Engineer: The target is a zinc finger CGNR domain-containing protein from Hyphomicrobiales, with this sequence: MNKRDYALPSGKGLPELLANTYDVALPQPELMATADDLGRFLETAAIPFEHSISKDDLEEVHAVREQVRAVFLSTSGAEAMKCLNVLLNNVKPELRVQEVDDKSSLQLVPVISDKIAENVRSVVAIALAKVVERLGFDRLRACEADPCRDLFIDTSKKGSRRFCSPRCASRTHVSTFRRRHAS

The starting design is a 69-residue minibinder: KFKLTEEFLEYAKSALEKFKKLRAKVENDDDDWDEWSKALEFLLDVFARFDDDPRYDALYKEFFKELER

How does it sit?

Analyst: Every structure and outcome here is computed, and none is measured. The binder has three helices, and the second supplies most of the interface. Its W33 rests against target R161, F163, S165, P166 and A169, while its D34 hydrogen-bonds to the backbone of target K158. Further along, binder L40, E41, L44 and A48 follow the target surface from H173 to H181. Helix 1 reaches target P166, and helix 3 meets target V174.

Engineer: What happens with V26Y, F47M and L67Y in the binder?

Analyst: Predicted affinity falls sharply. V26 in helix 1 lay against target P166, while binder F47 grazed target F177 and binder L67 grazed target S170 and V174. The variant has no reliable placement. The tyrosines may crowd the interface, but no single change can be blamed.

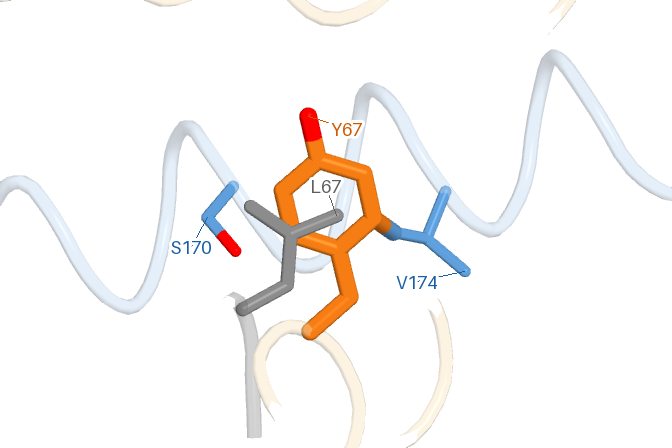
Binder L67Y is shown by target S170 and V174, with the old side chain gray, the new one orange and target residues blue. Here and below, any dashes link polar atoms that lie close in one sampled model; the text counts only contacts that most of the models share.

Engineer: And F64Y alone, in helix 3?

Analyst: Predicted affinity is essentially unchanged, so the start remains the running best. The phenylalanine touched target V174, whereas the more polar tyrosine finds no lasting partner. Elsewhere, packing appears at target S156 and S170, while the hydrogen bond to target K158 and some packing at P166 and H173 disappear. These shifts may cancel.

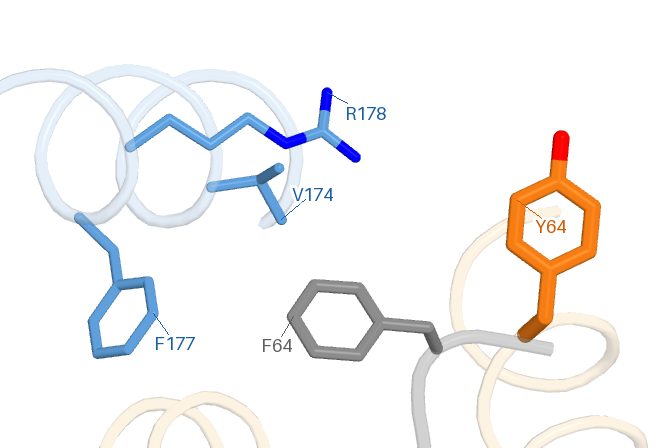
Binder F64Y is shown with target V174, F177 and R178.

Engineer: What does V26A do?

Analyst: It is predicted to impair binding. Valine's branched side chain met the ring of target P166, and with alanine the binder cannot be placed with confidence. A lone methyl group probably reaches too little of that nonpolar surface.

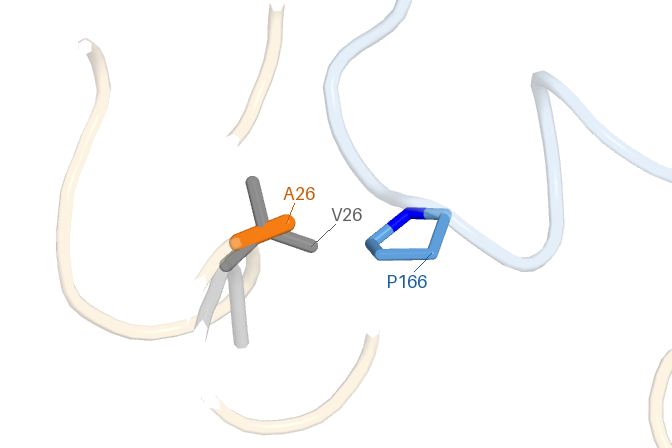
Binder V26A is shown beside target P166.

Engineer: How about L67I, near the end of helix 3?

Analyst: The calculation is indifferent, and the change is not kept. Isoleucine settles against target S170 and V174, which leucine only brushed, yet that closer contact brings no clear predicted benefit.

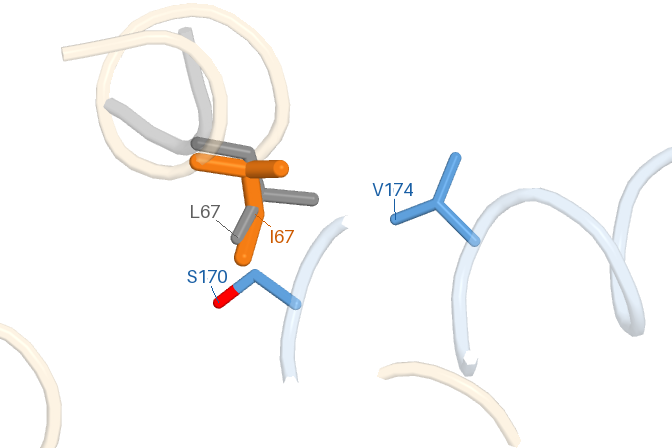
Binder L67I is shown with target S170 and V174.

Engineer: What comes of V26W, D30Q and E68Y together?

Analyst: This design is disfavored by the calculation. Binder D30 had no stable contact, binder E68 skimmed target R167, and the variant yields no trustworthy arrangement. Tryptophan may be too large for valine's place against target P166, though the other changes could also matter.

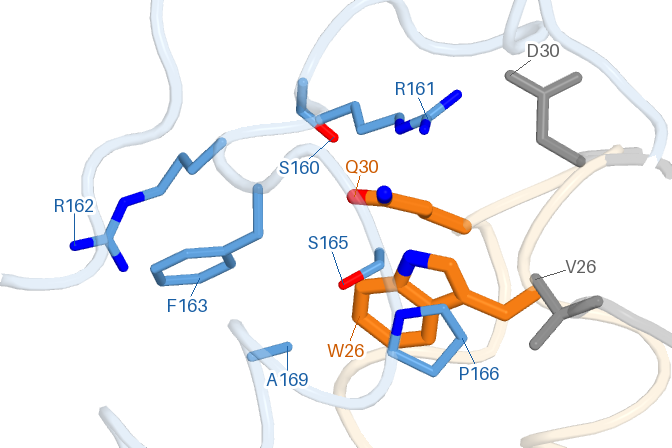
Binder V26W and D30Q are shown with target residues including R161, F163 and P166.

Engineer: What if the charge is reversed with D34K?

Analyst: Predicted affinity decreases greatly. Aspartate, early in helix 2, lay against target K158 and hydrogen-bonded to its backbone; with lysine, no dependable complex emerges. A lysine side chain cannot accept that bond, and its positive charge is probably unwelcome beside target K157 and K158.

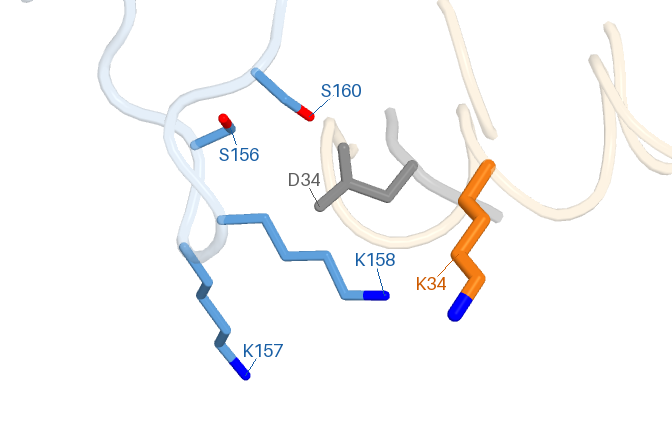
Binder D34K is shown with target S156, K157, K158 and S160.

Engineer: And D34Q combined with E41S and F64Y?

Analyst: Predicted affinity falls. The original residues touched target K158, H173 and V174, respectively, and their replacements cannot be located reliably. Since F64Y alone was neutral, suspicion rests on removing two acidic side chains from a binder facing a basic surface, but that is an inference.

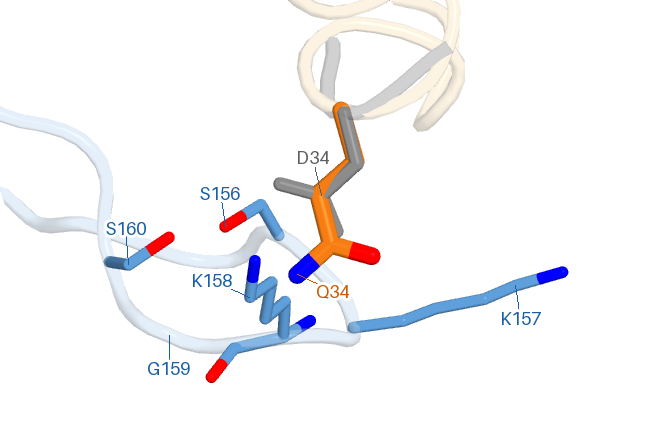
Binder D34Q, laid onto the earlier design's pose, is shown with target S156 through S160.

Engineer: How do W36Y, L40R and F64L fare?

Analyst: Together they are predicted to impair binding. Binder W36 covered target P166 and A169, L40 met target H173, and F64 met target V174. How the variant sits is uncertain. Shrinking two aromatics and putting a positive charge in place of leucine plausibly erodes the binder's nonpolar face.

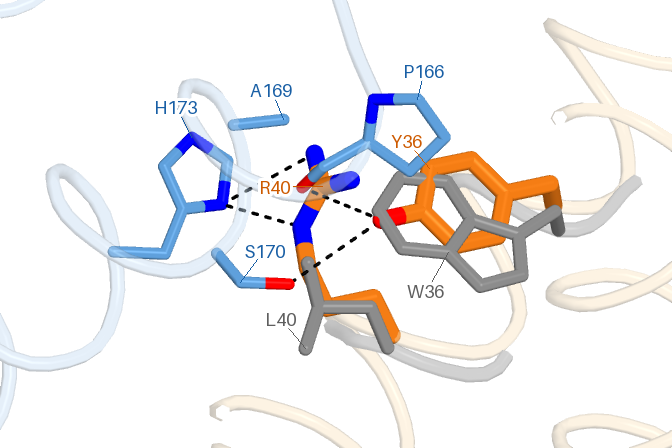
Binder W36Y and L40R are shown with target P166, A169, S170 and H173.

Engineer: What about R23Y, V26T and D31E?

Analyst: The calculation disfavors them. Binder R23 and V26 both leaned on target P166, and binder D31 lightly touched target K157. Tyrosine removes a positive charge near target R167, but threonine brings a hydroxyl to a nonpolar contact. Without a credible pose, the cause stays open.

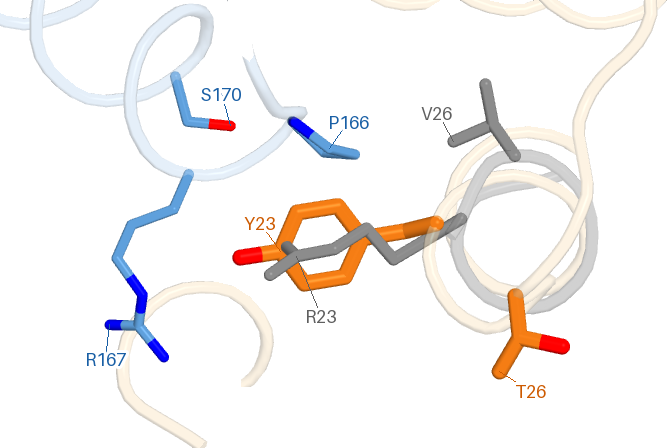
Binder R23Y and V26T, overlaid on the earlier design's pose, are shown with target P166, R167 and S170.

Engineer: What is the result of E27I, W36L and A48Y?

Analyst: Predicted affinity decreases, leaving the start as the running best. Binder E27, in a loop, grazed target P166, and binder A48 sat against target F177 and H181. The new contacts are unresolved. Both designs replacing binder W36 lose ground, which suggests its broad ring is useful, although neither isolates it.

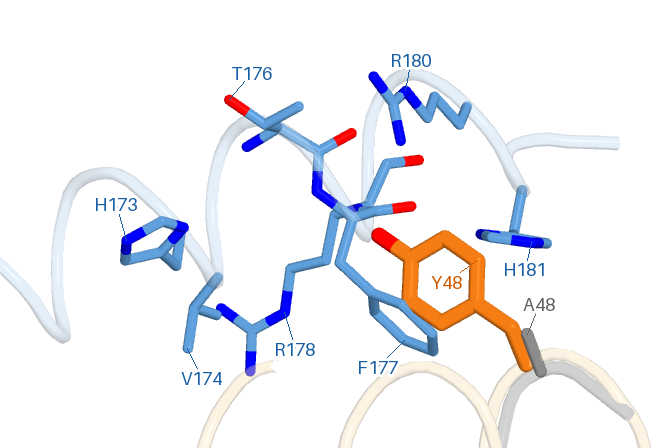
Binder A48Y, laid onto the earlier design's pose, is shown with target residues including F177, R180 and H181.

Engineer: And D32V, A48K and F64Y?

Analyst: Predicted affinity rises, and this design becomes the running best. Binder Y64 trades packing against target V174 for a hydrogen bond to target R178. Binder K48 lies against target R180 despite their like charges, replacing alanine's contacts, and position 32 has no steady partner before or after. Binder Y60 and L67 gain packing with target F177 and V174, respectively, while binder E41 loses target H173 and binder R69 loses its backbone bond to target R167. F64Y was neutral alone, so the gain seems to need at least one of its companions.

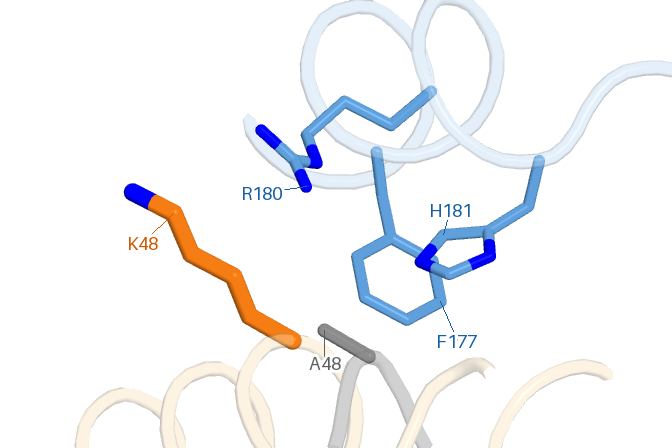
Binder A48K is shown with target F177, R180 and H181.

Engineer: On that design, what do R23S, S37E and R69Q do?

Analyst: They are predicted to improve binding greatly, and all three carry forward. Binder S37 had no lasting contact, but the longer glutamate reaches from helix 2 to hydrogen-bond with target H173. Binder S23 gives up target P166, and Q69 loses a faint touch on target R167. Binder E41 regains target H173 and K48 meets target F177, while L67 loosens from target V174. The new bond and the removal of two arginines near a basic surface may both help, but their shares cannot be separated.

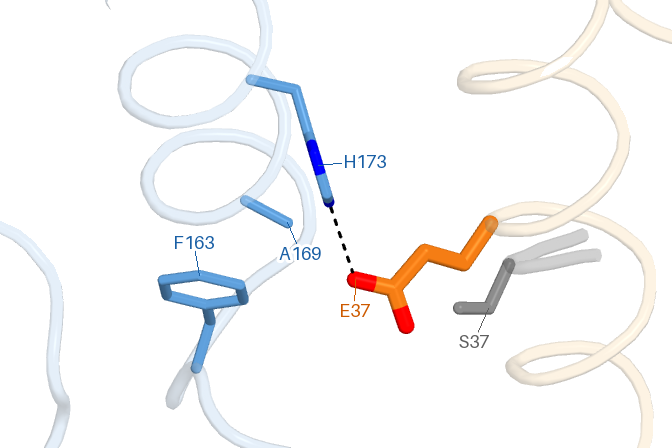
Binder S37E is shown with target F163, A169 and H173.

Engineer: What happens with L67A?

Analyst: Predicted affinity increases, making this the running best. Leucine only skimmed target S170 and V174, whereas alanine's backbone hydrogen-bonds to S170. A small side chain may let the end of helix 3 approach more closely. That fits the neutral isoleucine and the disfavored design containing tyrosine here, though both were built on the starting sequence.

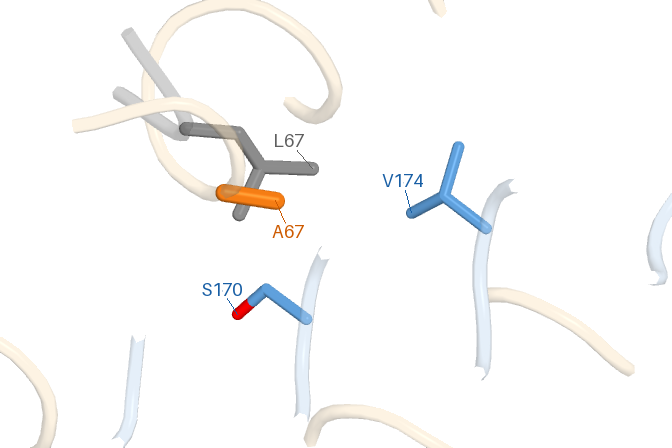
Binder L67A is shown with target S170 and V174.

Engineer: How about D30Q, D34S and L44N?

Analyst: The calculation strongly disfavors them, and they are dropped. In the running best, binder D30 now hydrogen-bonds to target T155 and S156 and forms a salt bridge with target R161. Glutamine keeps those hydrogen bonds and avoids the like charge of target D154, but reduces the salt bridge to a hydrogen bond. Binder S34 still touches target K158 without bonding to its backbone. Binder L44 covered target H173, V174 and F177; asparagine retains the V174 packing and bonds to the backbone of target H173 and S175. Even with further hydrogen bonds elsewhere, the new contacts apparently cannot repay the lost charges and nonpolar packing.

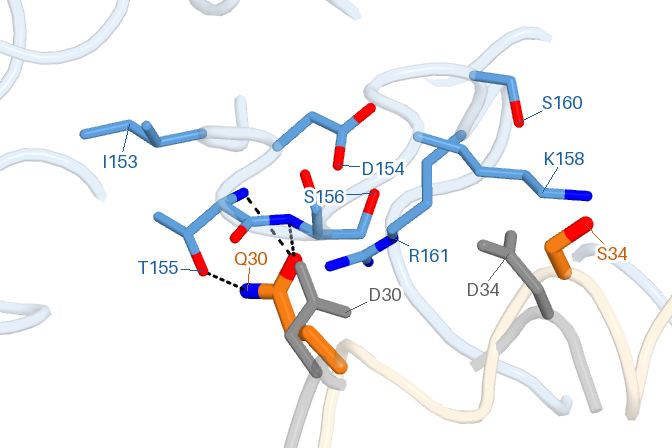
Binder D30Q and D34S are shown with target residues including T155, S156, K158 and R161.

Engineer: And F50L, in helix 2?

Analyst: Predicted affinity falls, so phenylalanine stays. Neither residue holds a contact with the target, so the interface does not explain this. The ring might support the binder's own fold.

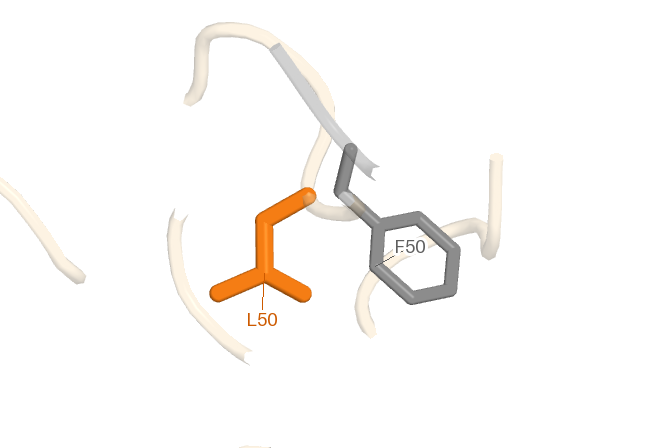
Binder F50L is shown, with no target residue near enough to draw.

Engineer: Which design is best overall?

Analyst: The one carrying R23S, D32V, S37E, A48K, F64Y, L67A and R69Q. Its predicted binding is far better than the start's, and its interface is modelled with confidence. Its sequence is: KFKLTEEFLEYAKSALEKFKKLSAKVENDDDVWDEWEKALEFLLDVFKRFDDDPRYDALYKEFYKEAEQ

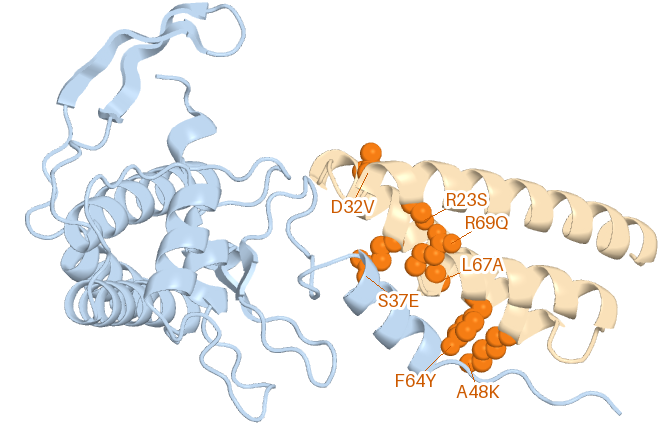
The whole final complex is shown, with the target pale blue, the binder pale orange and side chains that differ from the start as orange spheres.

Engineer: What does this target want from a binder?

Analyst: The predictions favor a nonpolar face centered on helix 2. Binder W33, never varied, joins W36 and a medium-sized V26 around target P166. Binder L40, L44, F47, Y60, F63 and Y64 cover the patch formed by target H173, V174 and F177, with binder K48 also meeting F177.

They also favor acidic side chains along that face: binder D30 by target R161, D34 at the backbone of target K158, and E37 at target H173, though only position 34 was changed alone. A small residue at binder position 67 suits the approach to target S170.

The calculations argue against lysine at binder position 34, alanine at 26 and leucine at 50. Less directly, through combined changes, they discourage bulky aromatics at 26, smaller residues at 36, and trading the acidic or nonpolar contacts for neutral polar ones.